# Changes to a minibinder for methylmalonyl-CoA epimerase

The target was a bacterial methylmalonyl-CoA epimerase.

Target sequence: MIDALDHIAIAVPNIDDAIQNWQRKTGAQVTHREHVAAQGVYVAFLALADFRIELIAPDSDSSSVAKFLEKRGPGLHHIAIKSQNGQELLDELANKDTKLINSTLRPGAENTMVGFAHPSAFDGVLVEIVEHPGAKGE

Starting binder sequence: SKKTKKEELEEYEEEAEELMKEGEEEAEEYLEENGEGEDNLEEAKDIIDDYEYMAGLILMEIQSWLQNN

Folding the sequences together gives this model.
Amino acid sequence: MIDALDHIAIAVPNIDDAIQNWQRKTGAQVTHREHVAAQGVYVAFLALADFRIELIAPDSDSSSVAKFLEKRGPGLHHIAIKSQNGQELLDELANKDTKLINSTLRPGAENTMVGFAHPSAFDGVLVEIVEHPGAKGE
Amino acid sequence: SKKTKKEELEEYEEEAEELMKEGEEEAEEYLEENGEGEDNLEEAKDIIDDYEYMAGLILMEIQSWLQNN
Repeated sequence: MIDALDHIAIAVPNIDDAIQNWQRKTGAQVTHREHVAAQGVYVAFLALADFRIELIAPDSDSSSVAKFLEKRGPGLHHIAIKSQNGQELLDELANKDTKLINSTLRPGAENTMVGFAHPSAFDGVLVEIVEHPGAKGE
Repeated sequence: SKKTKKEELEEYEEEAEELMKEGEEEAEEYLEENGEGEDNLEEAKDIIDDYEYMAGLILMEIQSWLQNN
């Protein structure tokens, strides 16, 4: 049910500085950038081997990412694992008494379907379940 | 049978509100069990802040979907 790591998300103070830093050090290339204005965040995905780095930066001091940075500093925000059968994975996690934020997949970025486990379920790490559109092989 | 964009947003907003309420309840329970000393008030604030970042992440997902659909 778990197919692979989809991304590791990292909170950073400045999206352009972080993109340049990761590209220079790892050779990772930006595959997607977005300003999610309603949430006050800049997002960049960088392709790295078989998974992605997601960089998340605030557009203002009122962003929830700005509050995260103030409290915790730059660093790990969440991880996402991908599954071709994300609802079955959520159901299996629930059967193992995993505390879920949502029990049913919902629409998310990149036209994915997403779910989240509460961080208490994974030693303080927020784990996202991602099902990509048309990701199933034949 | 499919949900509208407004319905999807409303469901995410309800989940975010439920997370914030859960955080407030957990912080209150922490203070009831441990008392309201300075270190404990700081911990209660940290509990609330953790739920705020969860709420922010789930809302980021729906808002990205809405602005691209």

All structures were computed, and every statement about binding is a prediction from a modeled interface, not a measurement.

## Gln67→Glu

Set against the parent, initially the starting binder, the Gln67→Glu mutant was indistinguishable in predicted binding. In the binder's second helix, Gln67 had hydrogen-bonded to target Glu34 and the His35 backbone. Glutamate brought a like charge near Glu34 but touched target Val36 and bonded to the Ala37 backbone, perhaps in compensation. The parent was retained.

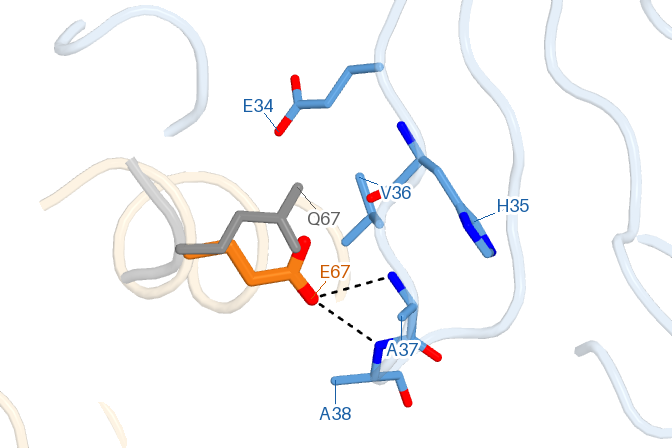
Gln67→Glu near target Glu34, His35 and Ala37, with the old side chain gray, the new one orange and target residues blue. The close-ups each come from a single predicted structure, whose polar contacts are dashed; a bond that most other predictions lack is treated as absent in the text.

## Tyr12→Phe

With Tyr12→Phe, the binder was predicted to grip the target far worse, and no reliable complex emerged. Tyr12, in the first helix, had rested against target Arg106 and hydrogen-bonded to the Pro107 backbone. Phenylalanine lacks only the hydroxyl, suggesting that this bond was an important anchor.

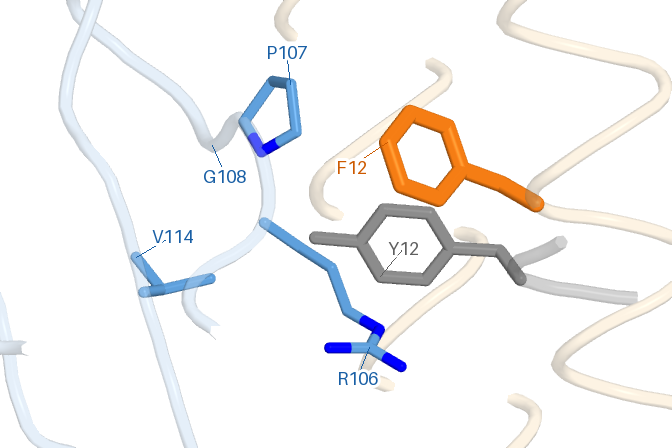
Tyr12→Phe beside target Arg106 and Pro107.

## Lys3→Glu + Met60→Glu

The prediction for Lys3→Glu + Met60→Glu was a large loss of binding, with no dependable placement. Lys3, in a binder loop, had lain near the like-charged target Arg106, while Met60, in the second helix, touched target Val36, Gln39 and Val41. A charge among those valines could have been costly, but neither change was tested alone.

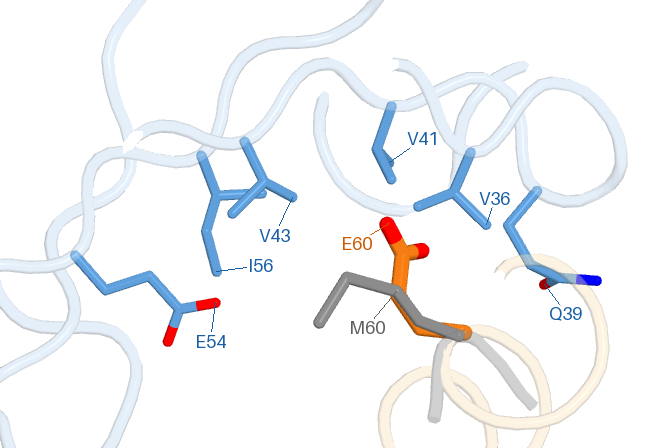
Met60→Glu near target Val36, Gln39 and Val41, with the mutant laid onto the parent's pose.

## Lys3→Tyr + Leu19→Met

When Lys3→Tyr + Leu19→Met was modeled, the complex was greatly destabilized and its arrangement became uncertain. Leu19, in the first helix, had contacted target Ile101. Methionine is also hydrophobic, and tyrosine removed a charge near target Arg106, so the contacts offered no clear explanation.

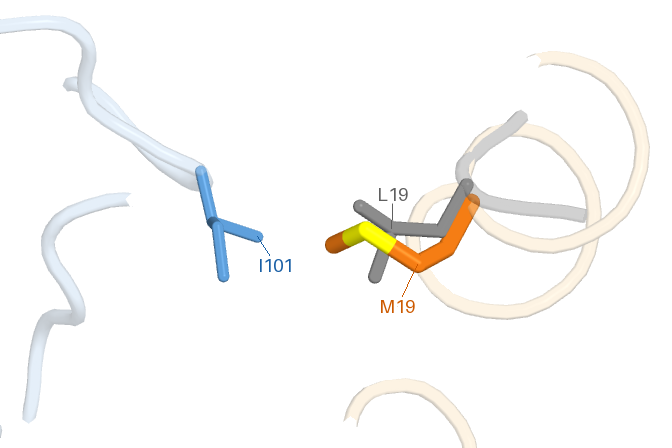
Leu19→Met beside target Ile101, with the mutant laid onto the parent's pose.

## Tyr53→Glu

Predicted binding stayed put with Tyr53→Glu. In the second helix, the tyrosine had touched target Phe68, Arg72, His77 and Leu126 and bonded to the His77 backbone. Glutamate kept the Phe68 contact and hydrogen-bonded to His77, which may have offset the lost packing. The change was not adopted here.

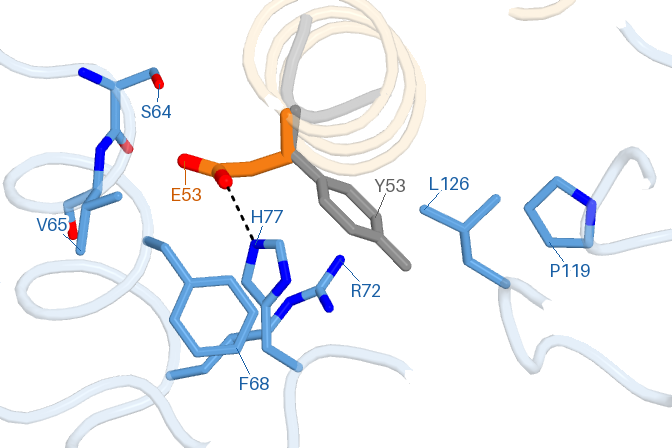
Tyr53→Glu among target Phe68, Arg72, His77 and Leu126.

## Leu59→Tyr + Ser64→Arg

Swapped into the parent's second helix, Leu59→Tyr + Ser64→Arg did not appreciably alter predicted binding. Tyr59 touched target Gln39 as leucine had. Arg64 replaced a hydrogen bond to target Glu34 with salt bridges to Glu34 and Glu110. However, binder Met60 lost touch with target Val36 and Gln39, possibly canceling any benefit. Neither change was kept.

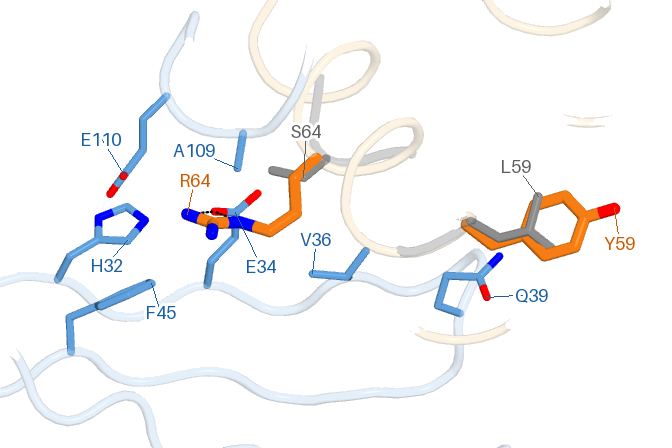
Leu59→Tyr + Ser64→Arg near target Glu34, Gln39 and Glu110.

## Leu57→Val + Glu61→Tyr

The Leu57→Val + Glu61→Tyr mutant was inferior to the parent in predicted binding. Both positions in the second helix faced the target strand bearing Phe116. The shorter Val57 no longer reached target His78. Tyr61 hydrogen-bonded to target His78 and Glu128 but gave up glutamate's bond to the Ala109 backbone. Either loss could have contributed.

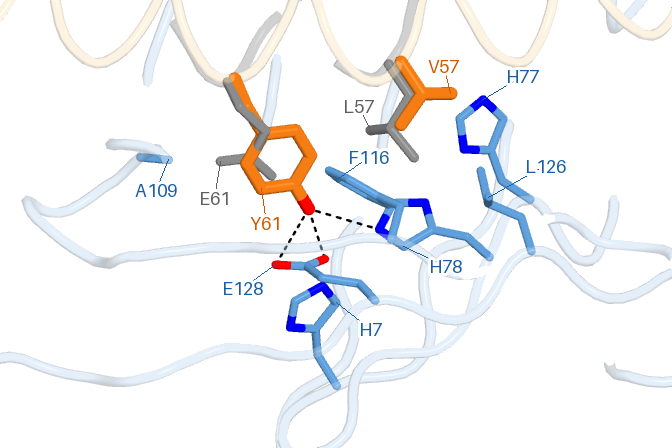
Leu57→Val + Glu61→Tyr near target His78, Ala109, Phe116 and Glu128.

## Asp49→His + Glu61→Tyr

Carrying Asp49→His + Glu61→Tyr, the binder was expected to hold the target far less well, and it could not be placed reliably. Asp49, in the second helix, had only grazed target Lys71. Histidine removed a negative charge near that lysine, but its effect was entangled with that of Tyr61.

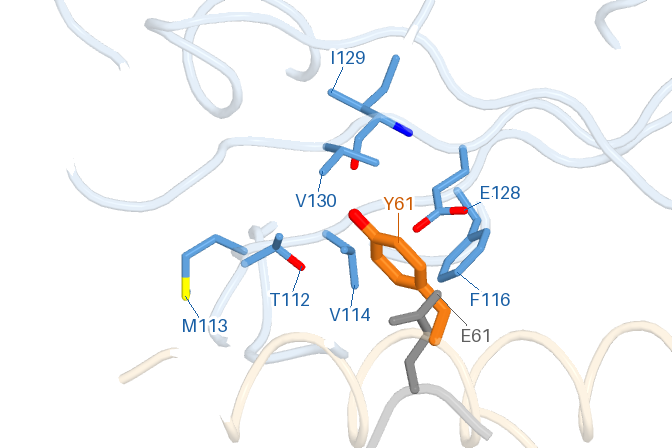
Glu61→Tyr near target Val114, Phe116 and Glu128, with the mutant laid onto the parent's pose.

## Tyr51→Glu

The computed result for Tyr51→Glu was a large loss, leaving no credible complex. Tyr51, in the second helix, had both leaned against and hydrogen-bonded to His118 in a target loop. Glutamate can accept hydrogen bonds, but probably could not replace the ring's broad contact.

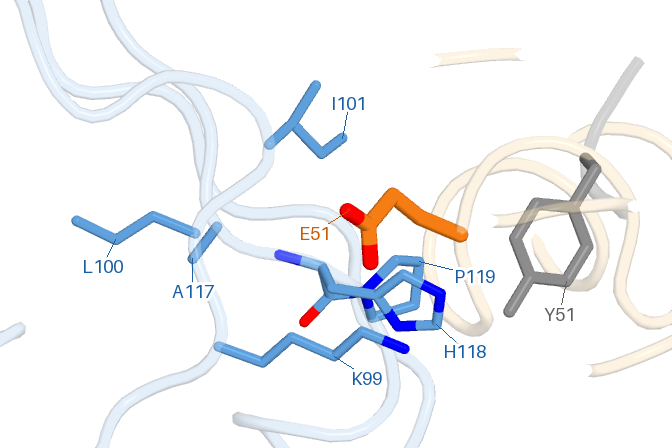
Tyr51→Glu near target Lys99, Ile101 and His118, with the mutant laid onto the parent's pose.

## Tyr51→Lys + Glu52→Gly

Modeling Tyr51→Lys + Glu52→Gly severely destabilized the complex, again leaving its geometry uncertain. Binder Glu52 had made only slight contact with target Lys67, although glycine could have weakened the helix. Losing the ring beside target His118 was the feature shared with the previous mutant, and a plausible common cause.

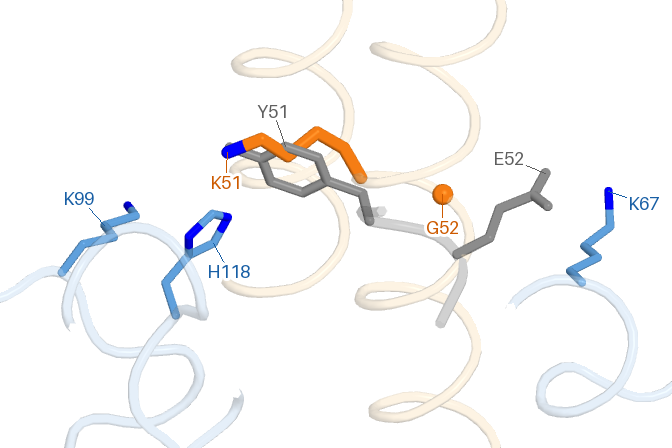
Tyr51→Lys + Glu52→Gly near target Lys67, Lys99 and His118.

## Glu61→Tyr

Predicted binding went down with Glu61→Tyr alone. Tyrosine removed the like charge near target Glu128 and bonded to Glu128 and His78, yet the link to the Ala109 backbone disappeared. That link, or a slimmer side chain, apparently mattered more. This change could explain the decline with Leu57→Val, while the larger decline with Asp49→His suggested an added cost from histidine.

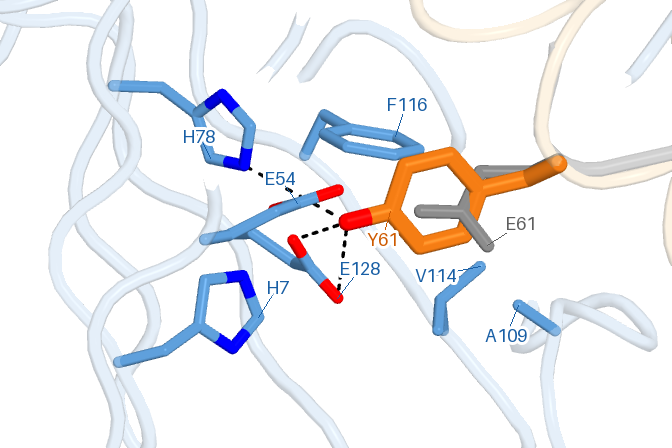
Glu61→Tyr among target His78, Ala109, Phe116 and Glu128.

## Glu15→Asp + Leu57→Phe

Introduced together, Glu15→Asp + Leu57→Phe boosted predicted binding, and this mutant became the parent. In the first helix, Asp15 preserved the salt bridge to target Arg106 and also touched Ile101. Phe57 kept leucine's contacts with target His77, His78, Phe116 and Leu126 and extended to Glu128. The ring may have filled this site better, though neither change could be credited separately.

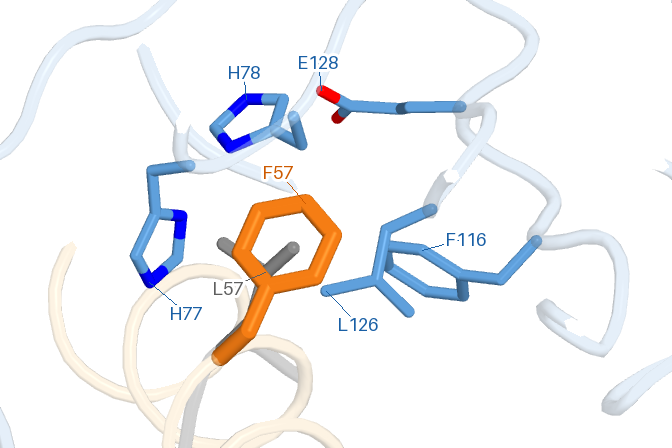
Leu57→Phe among target His77, His78, Phe116, Leu126 and Glu128.

## Glu8→Tyr

Compared with the new parent, the Glu8→Tyr mutant showed much the same predicted binding. Near the start of the first helix, glutamate had touched target Pro107, and tyrosine lay against Arg106 as well. The added surface brought no clear advantage, and the parent was unchanged.

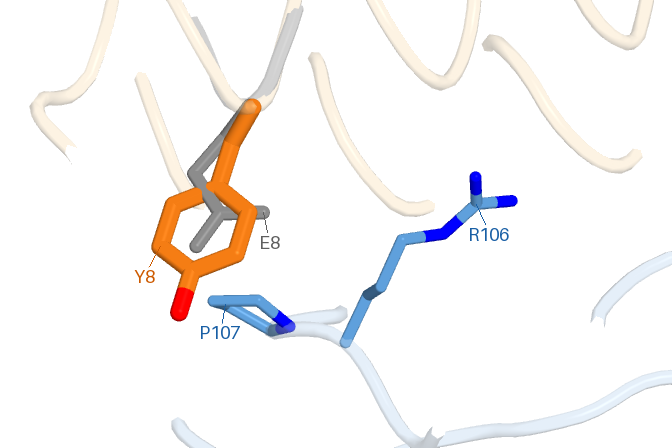
Glu8→Tyr beside target Arg106 and Pro107.

## Leu19→Ile

With Leu19→Ile, the modeled grip on the target was about the same. Both isomers contacted target Ile101, so this spot appeared to tolerate either branched hydrophobic shape. Leucine was retained.

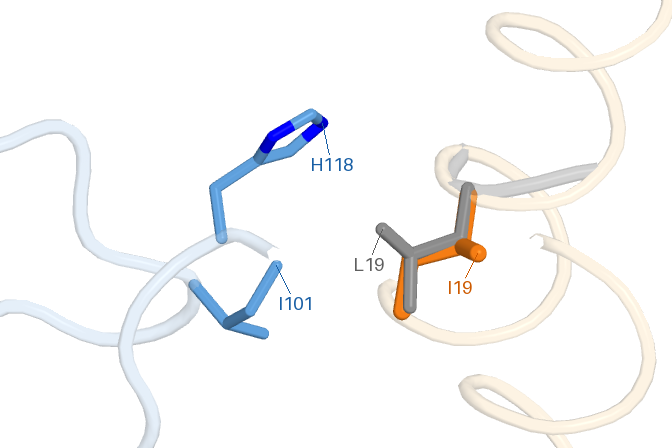
Leu19→Ile near target Ile101 and His118.

## Asp49→Asn

The binding prediction for Asp49→Asn was a loss. In the current parent, Asp49 formed a salt bridge with target Lys71. Asparagine, similar in size but neutral, merely touched the lysine. The charge therefore seemed to matter, consistent with the earlier mutant containing histidine here.

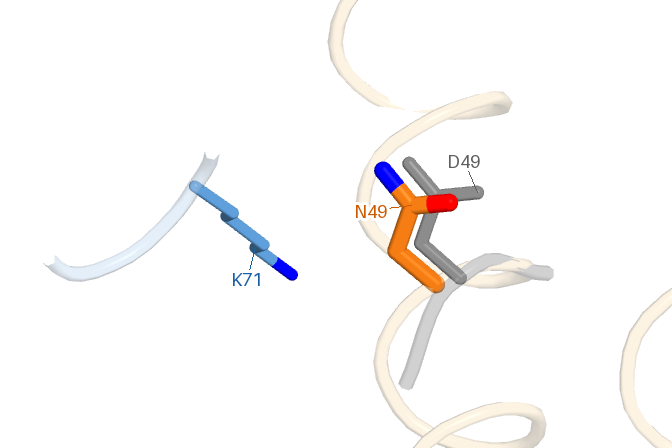
Asp49→Asn beside target Lys71.

## Tyr53→Glu in the updated parent

When Tyr53→Glu was modeled again, the complex was stabilized, and the mutant became the parent. Tyr53 had by then shifted away from target His77, lying against Lys67, Phe68 and Lys71 and bonding to the Lys67 backbone. Glutamate touched target Ser64, Phe68 and His77 and hydrogen-bonded to His77. Regaining that histidine contact may explain why a previously neutral change now helped.

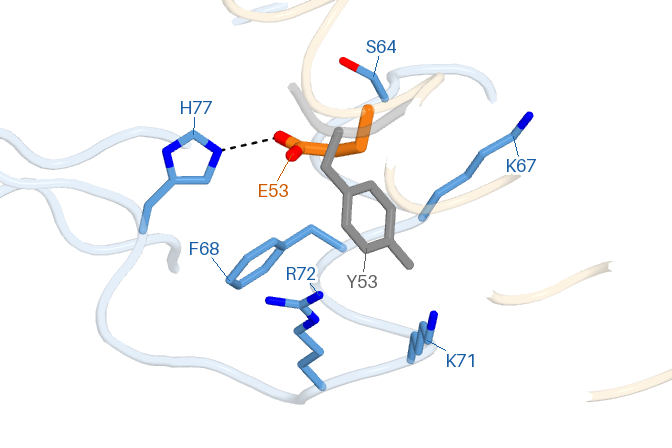
Tyr53→Glu near target Ser64, Lys67, Phe68 and His77.

## Trp65→Glu + Asn68→Val

Predicted binding fell sharply with Trp65→Glu + Asn68→Val, and no trustworthy arrangement was found. Near the end of the second helix, Trp65 had covered target Pro107 and Gly108, and Asn68 had hydrogen-bonded to target Glu34. Glutamate lacks the flat ring and valine lacks the polar amide, so either change could have been responsible.

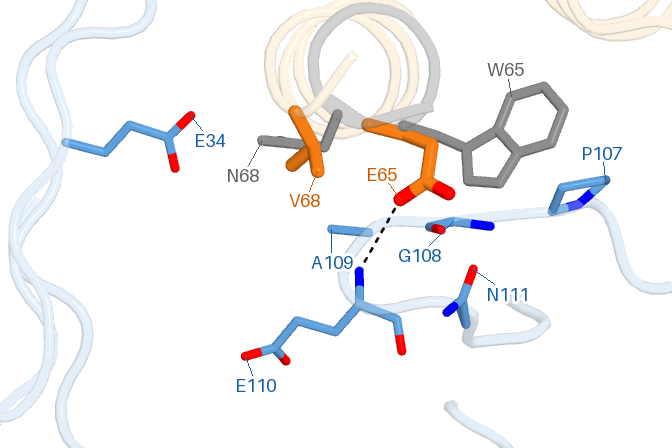
Trp65→Glu + Asn68→Val near target Glu34, Pro107 and Gly108.

## Glu8→Tyr + Glu61→Gln

Placed in the parent, Glu8→Tyr + Glu61→Gln improved predicted binding, and both changes were kept. Tyr8 again touched target Arg106 and Pro107, while binder Glu11 lost its salt bridge to Arg106. Gln61 removed the like charge near target Glu128 and, unlike tyrosine there, preserved the bond to the Ala109 backbone. Because Glu8→Tyr had been neutral in an earlier parent, glutamine was the likelier contributor, although it was never tested alone.

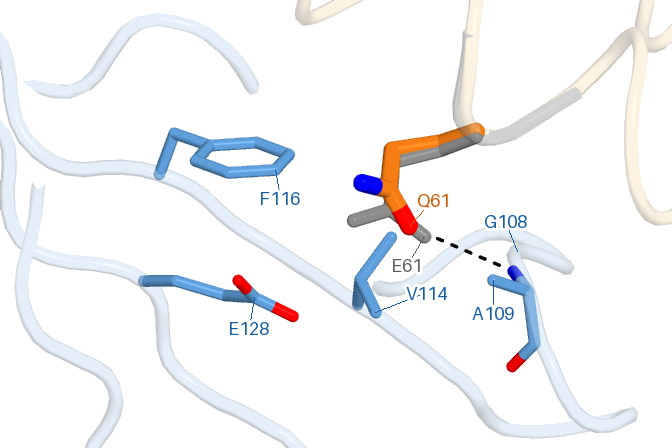
Glu61→Gln near target Ala109, Val114, Phe116 and Glu128.

## The resulting binder and its interface

The best design carried Glu8→Tyr + Glu15→Asp + Tyr53→Glu + Leu57→Phe + Glu61→Gln. Its interface was modeled with confidence, and its predicted binding was far better than that of the starting binder.

Final sequence: SKKTKKEYLEEYEEDAEELMKEGEEEAEEYLEENGEGEDNLEEAKDIIDDYEEMAGFILMQIQSWLQNN

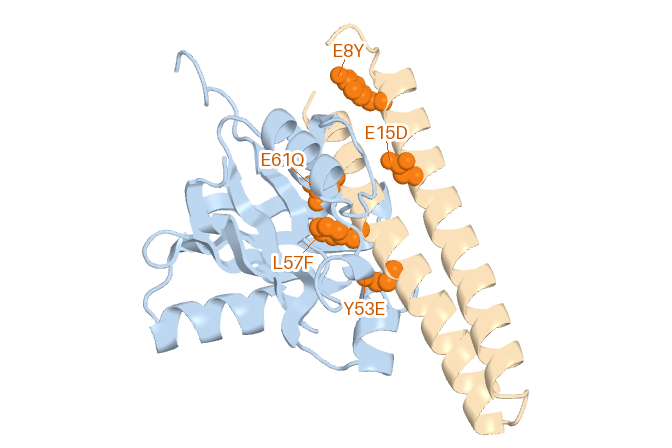
The whole final complex, with the target pale blue, the binder pale orange and side chains differing from the start as orange spheres.

The predictions most clearly favored two binder tyrosines: Tyr12, bonded to the backbone of target Pro107, and Tyr51, against target His118. They also favored a negative charge at binder position 49 for target Lys71 and, once Asp15 and Phe57 were present, glutamate at 53 for target His77.

Evidence from paired changes was less direct. It favored an acidic residue at binder position 15 for target Arg106, a large hydrophobic side chain at 57 near target Phe116 and Leu126, and a slim, neutral amide at 61 that reached the target's Ala109 backbone. It also supported keeping binder Met60 against target Val36, Trp65 over target Pro107 and Gly108, and Asn68 beside target Glu34. Binder position 19 accepted leucine or isoleucine.

The predictions argued against removing the Tyr12 hydroxyl, replacing Tyr51 with a charged residue, neutralizing Asp49 or placing tyrosine at 61, even where a change made new hydrogen bonds.